# Side-chain replacements in a minibinder against a DUF559 domain-containing protein

The target was a DUF559 domain-containing protein from Bifidobacterium margollesii. Its site was largely helical, with exposed hydrophobic side chains bordered by arginines and an adjoining loop. The binder was a helical minibinder of 82 residues.

Target sequence: MTGFMKKDSELCSSRQRVICTRLAEQIGIAPTFSLAVLVMRAGLGRPEANFRIDLPDGGYRLVDLAYPDLKLAIEYQGAYHADPSQMRADASRWNQLRALGWEIVFVTADDLRTDRTRRLIIEVIRATMRRQAILLNLAAVL

Starting binder sequence: MEDLTKEEVEYFLEQIKKNGGKGIVGGVVYKLLYDAFGEKEFAEILKKLLKADKKEAIKIMEKHMDKVDELSDEEYNKYMKQ

All structures and binding outcomes here were predicted computationally, and none was measured experimentally. Each variant was compared with the parent sequence, meaning the best design up to that point. Replacements always refer to the binder.

1. The first variant combined E8I, E14R and Y30F. Binder Glu8 had packed against target Val37 and formed a salt bridge with Arg41, Glu14 had paired with target Arg46, and Tyr30 had rested on target Leu23 and Gln26. The variant was disfavored by the calculation and had no reliable binding pose. Removing two acids near arginines, one by charge reversal, was a plausible cause.

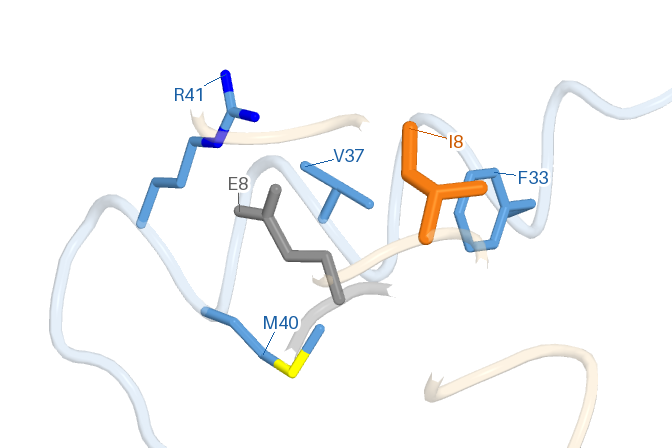
E8I near target Val37 and Arg41, with the old side chain gray, the new one orange and target residues blue. Each close-up shows one of several predicted models, with close polar atoms joined by dashes; the discussion ignores those that don't recur across predictions.

2. Y76F removed the hydroxyl from a fifth-helix ring that lay against target Arg15 and Ile19. The predicted effect was neutral, and the parent sequence was retained. Phenylalanine kept both contacts and added target Val18, suggesting that the hydroxyl was dispensable.

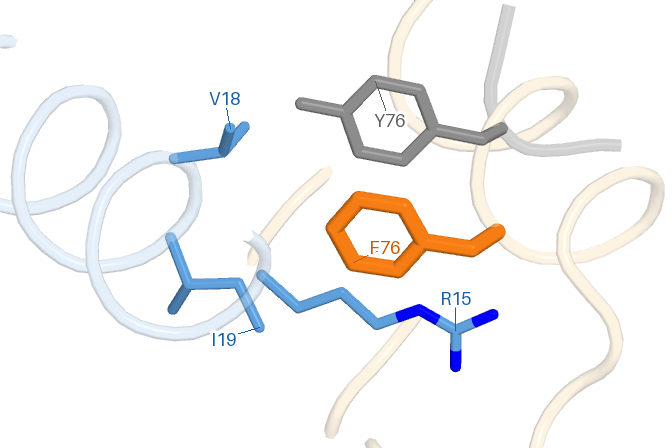
Y76F beside target Arg15, Val18 and Ile19.

3. V25P replaced a second-helix valine that had no consistent target contact. The variant scored level with the parent sequence and was not adopted. The proline grazed target Gln26, and the backbone of binder Gly26 gained a hydrogen bond to that residue, while binder Asp69 lost one to target Ser13. These changes may have offset each other.

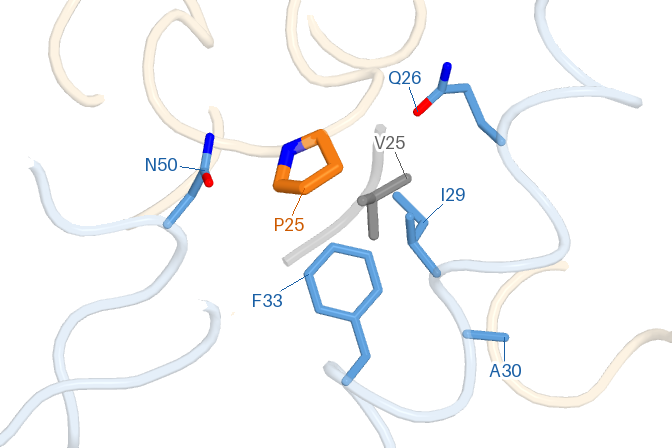
V25P near target Gln26, Ile29 and Phe33.

4. E8P, Y11D and Y76V were introduced together. Binder Glu8 had engaged target Val37 and Arg41, and Tyr76 had covered target Arg15 and Ile19. Binder Tyr11 had packed against target Ala36, Met40 and Arg46 and hydrogen-bonded to the Pro47 backbone. The combination was expected to hurt binding, and its placement on the target was uncertain. The loss of two aromatic rings and a proline within the first helix could each have contributed.

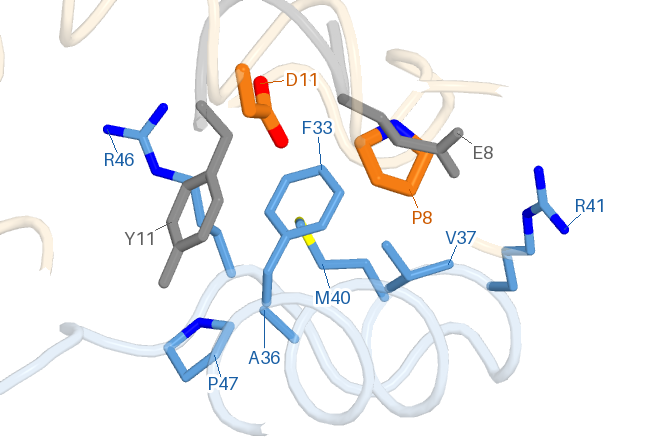
Y11D and E8P near target Met40, Arg41, Arg46 and Pro47.

5. This variant paired E14D with A57I. Binder Glu14 had formed a salt bridge with target Arg46, and Ala57, in the fourth helix, had touched target Ile27. It scored above the parent sequence, and both replacements were carried forward. The shorter Asp14 only brushed Arg46, whereas Ile57 reached target Leu23 as well as Ile27. Fuller hydrophobic packing was the likelier source of the gain, although neither replacement was tested alone.

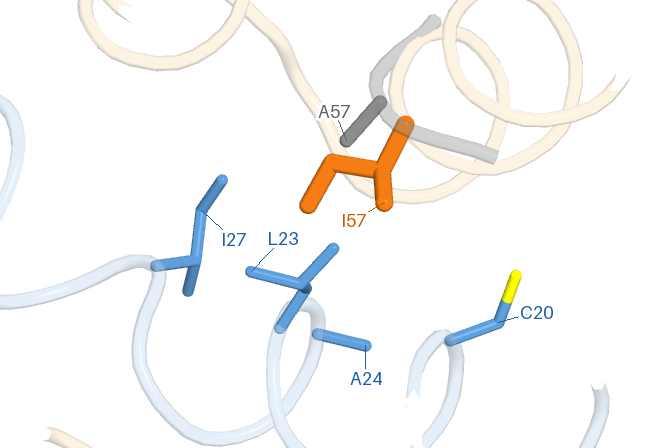
A57I beside target Cys20, Leu23, Ala24 and Ile27.

6. Y11V was combined with D73I. In the new parent sequence, Tyr11 contacted target Phe33, Ala36, Met40, Arg46 and Pro47, and Asp73 formed a salt bridge with target Arg15. The predicted effect was strongly negative, with no dependable pose. Valine has neither the reach nor the hydroxyl of tyrosine, and isoleucine cannot pair with arginine, so both ends of the interface may have suffered.

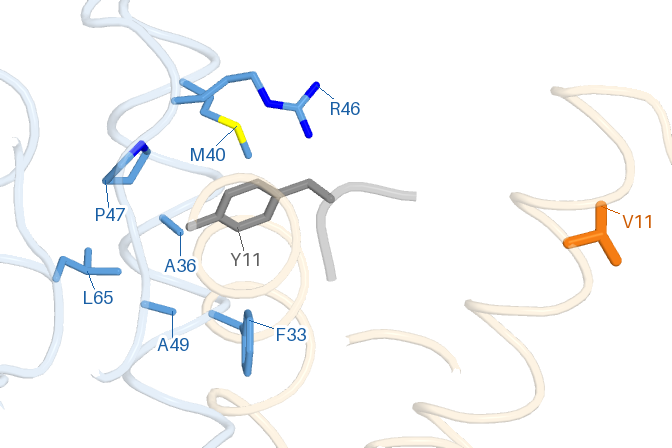
Y11V near target Phe33, Met40, Arg46 and Pro47.

7. F12W enlarged a first-helix ring that packed against target Phe33. It scored below the parent sequence, and the complex could not be modelled with confidence. The larger indole may not have fitted the space between that helix and the target.

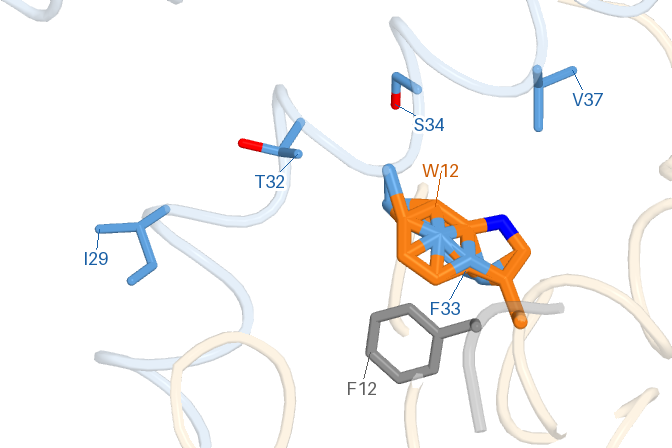
F12W near target Ile29, Phe33 and Val37.

8. The next replacements were K18R, M61Q and L71Y. Binder Lys18 had lightly touched target Glu48, Met61 had packed against target Cys20 and Leu23, and the backbone of loop residue Leu71 had hydrogen-bonded to target Arg15. The calculation disfavored the variant and left its binding mode unresolved. A polar amide on the hydrophobic patch was one possible liability, though its effect was not isolated.

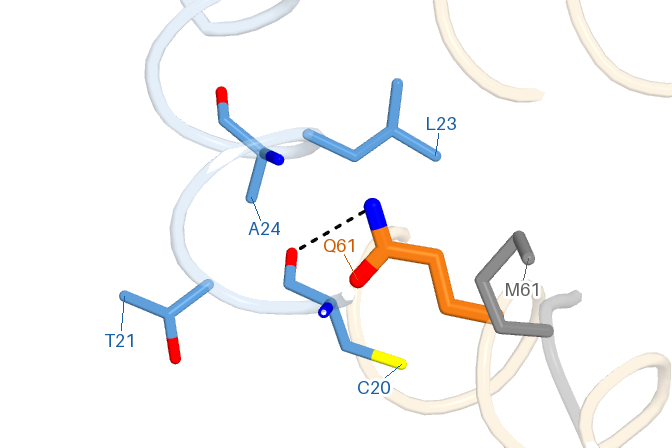
M61Q near target Cys20, Leu23 and Ala24.

9. L49W altered a third-helix leucine in contact with target Leu23. This replacement was expected to hurt binding, and no trustworthy pose emerged. Several binder side chains converged on Leu23, so tryptophan may have crowded the interface or the binder's own core.

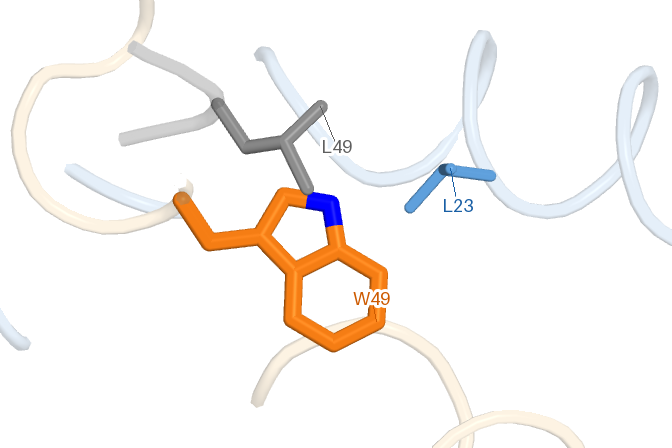
L49W beside target Leu23.

10. V68I lengthened a fourth-helix valine that packed against target Arg15 and Ile19 and hydrogen-bonded to Arg15 through its backbone. The predicted effect was positive, and the variant became the parent sequence. Ile68 kept the hydrogen bond and the Ile19 contact but no longer packed against Arg15. Binder Ile57 and Ile58 gained contact with target Cys20, and Met61 with target Ile19, while Asp69 lost its hold on target Gln16. The extra carbon may have seated the fourth helix better along the hydrophobic surface.

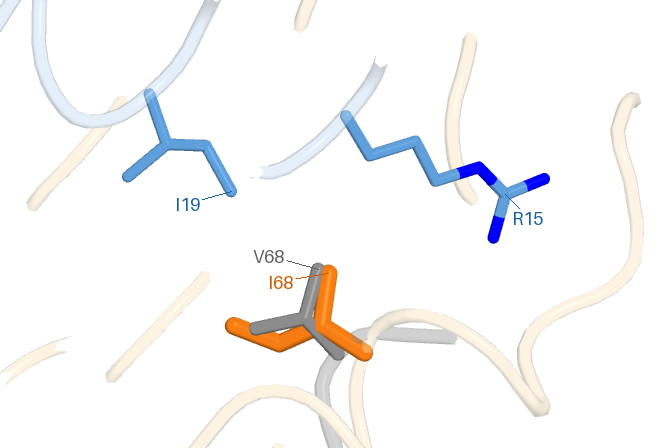
V68I beside target Arg15 and Ile19.

11. L4Y, L32Q and L71P were tested together. Binder Leu4 had packed against target Phe33, Leu32 had grazed target Ile19, and Leu71 had made its backbone hydrogen bond to target Arg15. The variant scored far below the parent sequence. Tyr4 added target Val37, Gln32 made no steady contact, and Pro71 touched Ile19 but lost the hydrogen bond. The binder shifted, giving up contacts with target Arg22 and Ala24 while gaining others. A stiffened loop or a polar residue near the hydrophobic patch may have displaced it.

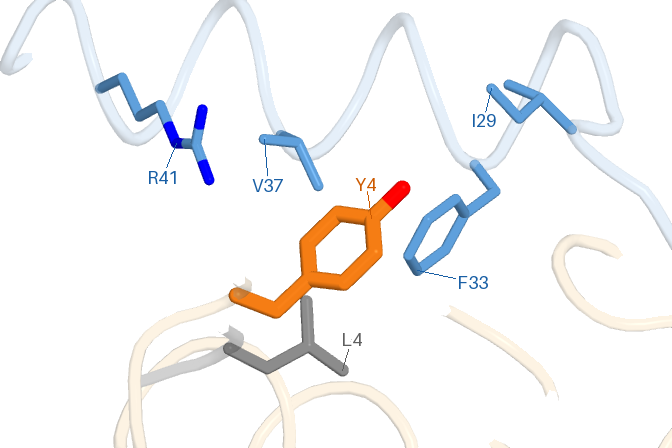
L4Y near target Phe33, Val37 and Arg41.

12. This variant carried K18R, E62L and L71T. Binder Lys18 now formed a salt bridge with target Glu48, Glu62 lay at the fringe of target Gln16, and the Leu71 backbone bonded to target Arg15. It was strongly disfavored by the calculation and could not be placed reliably. The earlier contacts did not explain this, since arginine preserves the charge and threonine can make the same backbone bond.

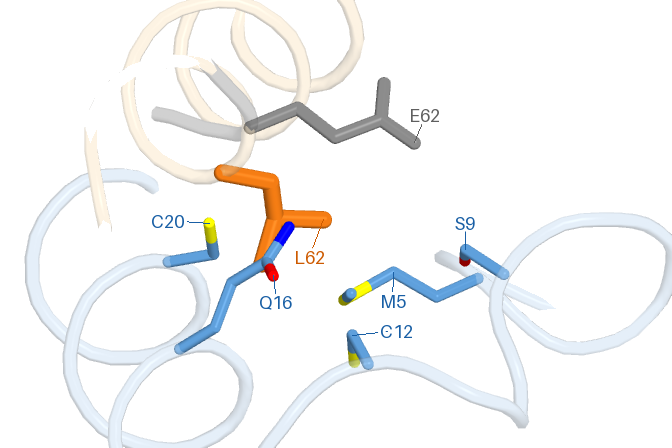
E62L near target Cys12, Gln16 and Cys20.

13. N19M replaced a first-helix asparagine in marginal contact with target Ala49 and Asn50. The predicted effect was large and negative. The methionine only skimmed target Phe33 and Asn50, and binder Leu49, Lys54 and Ile57 lost contacts with target Leu23, Ala24 and Cys20, respectively. Despite new hydrogen bonds from binder Asp69, the central packing appeared to have loosened.

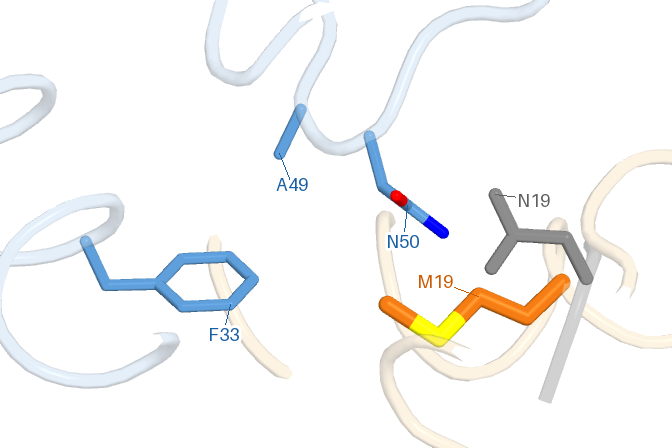
N19M near target Phe33, Ala49 and Asn50.

14. N19M was next combined with A36V and M80L. Binder Asn19 had lain at the edge of target Ala49 and Asn50, Ala36 had made no steady target contact, and Met80 had packed against target Arg22 and hydrogen-bonded to it through the backbone. The variant scored far above the parent sequence, and all three replacements were kept. Met19 now packed against target Ile29 and Asn50, Leu80 moved onto target Ile19, and binder Leu32 also engaged Ile19. Val36 remained off the interface. Because N19M alone had been disfavored, the gain evidently required one or both companion replacements, which perhaps positioned the helices so that the methionine could pack.

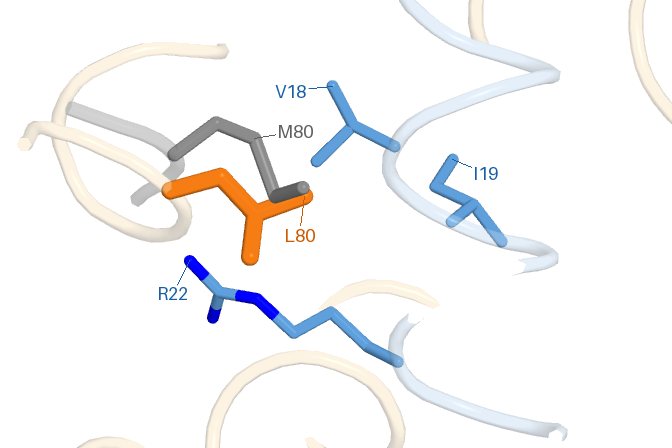
M80L beside target Val18, Ile19 and Arg22.

15. V25T, Y30H and D73N were then introduced. Binder Val25 had brushed target Arg22, Tyr30 had packed against target Leu23 and Gln26, and Asp73 had paired with target Arg15. The set was expected to hurt binding substantially and yielded no credible pose. Neutralizing the aspartate and placing a more polar ring against Leu23 were both possible causes.

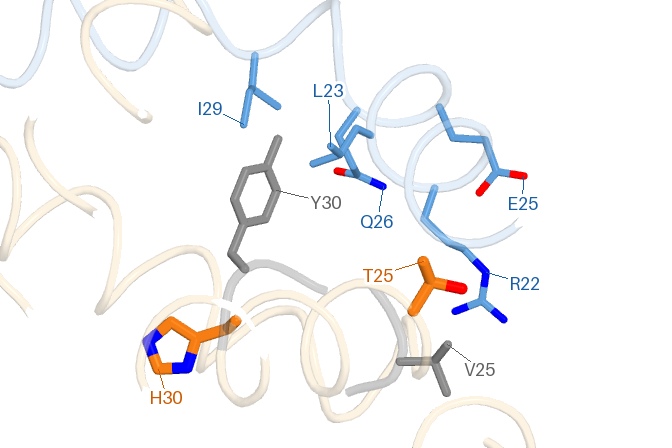
Y30H and V25T near target Arg22, Leu23 and Gln26.

16. I57M, M65T and L71D changed the fourth helix and the following loop. Binder Ile57 had covered target Cys20, Leu23 and Ala24, Met65 had spanned target Arg15, Gln16 and Ile19, and the Leu71 backbone had bonded to Arg15. The calculation strongly disfavored the variant, and its orientation was uncertain. Threonine was probably too short to replace the methionine's packing, although the other replacements may have shared the cost.

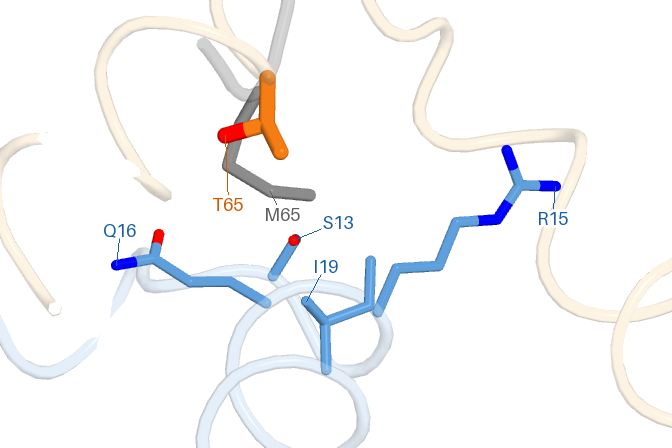
M65T near target Arg15, Gln16 and Ile19.

17. M65L and L71M exchanged two hydrophobic binder residues. Met65 had packed against target Arg15, Gln16 and Ile19, and Leu71 had held Arg15 through its backbone. The variant scored far below the parent sequence, without a well-defined pose. Hydrophobicity alone seemed insufficient, and side-chain shape probably mattered at one or both positions.

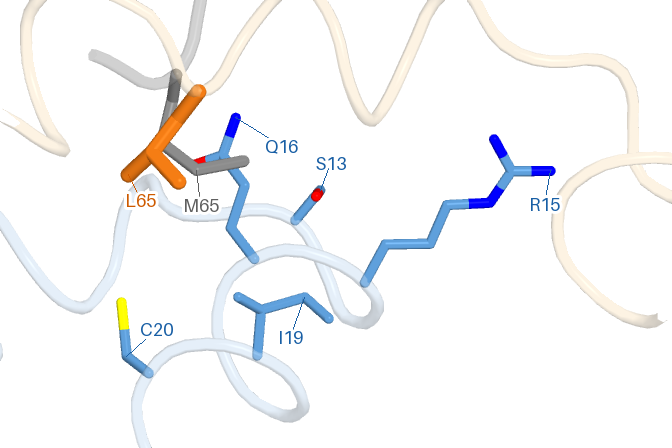
M65L near target Arg15, Gln16 and Ile19.

18. This variant combined M1V, I57F and L80F. Binder Met1 had touched target Ser34, Ile57 had packed against target Cys20, Leu23 and Ala24, and Leu80 had rested on target Ile19. The predicted effect was strongly negative. Val1 added target Val37 and Phe57 added target Ile27, while Phe80 left Ile19 for target Val18 and Arg22. Binder Asp69 also lost its hydrogen bond to target Ser13. These losses may have contributed, but the contacts did not clearly account for so large a decline.

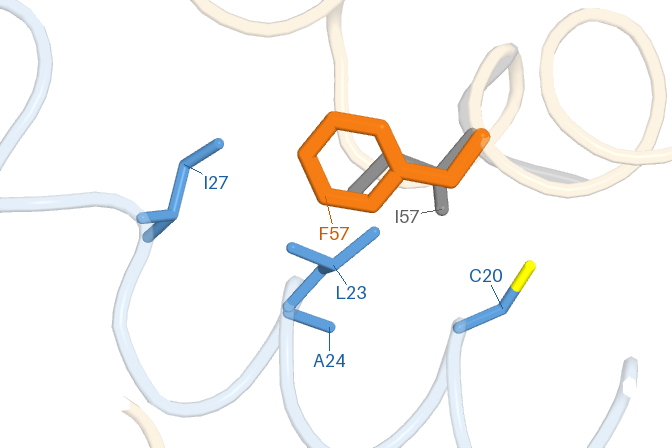
I57F beside target Cys20, Leu23, Ala24 and Ile27.

19. Y11R replaced the tyrosine that packed among target Phe33, Ala36, Met40, Arg46 and Pro47 and hydrogen-bonded to the Pro47 backbone. It was expected to hurt binding severely, and no convincing complex was obtained. Arginine removed the ring and would have brought positive charge close to Arg46. Together with the aspartate- and valine-containing variants, this suggested a need for tyrosine's broad aromatic surface, its hydroxyl, or both.

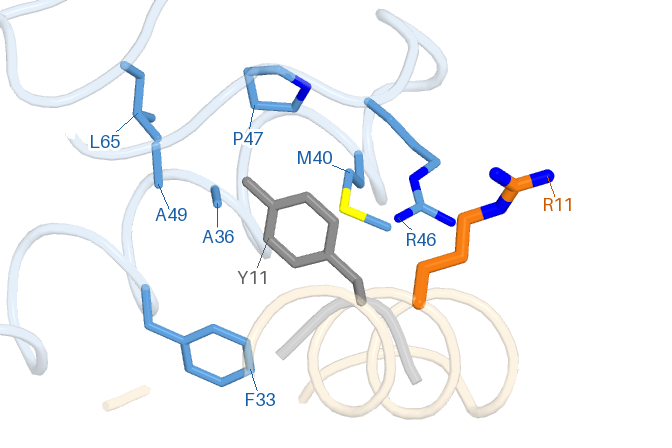
Y11R near target Phe33, Met40, Arg46 and Pro47.

The best design overall was variant 14, which carried E14D, N19M, A36V, A57I, V68I and M80L. It scored far above the starting design, and its interface was predicted with confidence.

Final binder sequence: MEDLTKEEVEYFLDQIKKMGGKGIVGGVVYKLLYDVFGEKEFAEILKKLLKADKKEIIKIMEKHMDKIDELSDEEYNKYLKQ

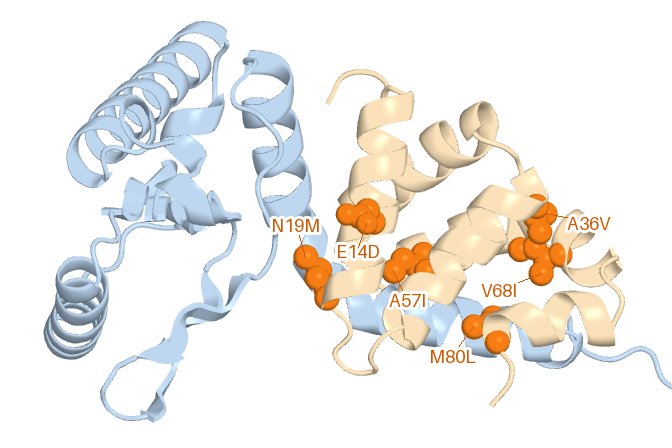
The final complex, with the target pale blue, the binder pale orange and side chains that differ from the start shown as orange spheres.

The predictions favored closely fitted aliphatic side chains over target Ile19, Cys20, Leu23 and Ala24. In the best design these included binder Leu49, Ile57, Met61, Met65, Ile68 and Leu80, with Tyr30 alongside. Around target Phe33 and Met40, the calculation preferred binder Tyr11 and Phe12, each supported by a single replacement. Binder position 76 accepted either tyrosine or phenylalanine, and methionine at position 19 was favored only in the company of Val36 and Leu80.

At the rim, the favored design paired binder Glu2 and Glu8 with target Arg41, Asp73 with target Arg15, and Lys18 with target Glu48. The backbones of binder Ile68 and Leu71 also held Arg15. Every variant that changed Glu8, Leu71 or Asp73 was disfavored, although each carried other replacements too.

The predictions argued against tryptophan at binder positions 12 and 49 and against losing Tyr11. Less directly, they argued against polar residues over the hydrophobic patch and against adding bulk merely to reach more of the target.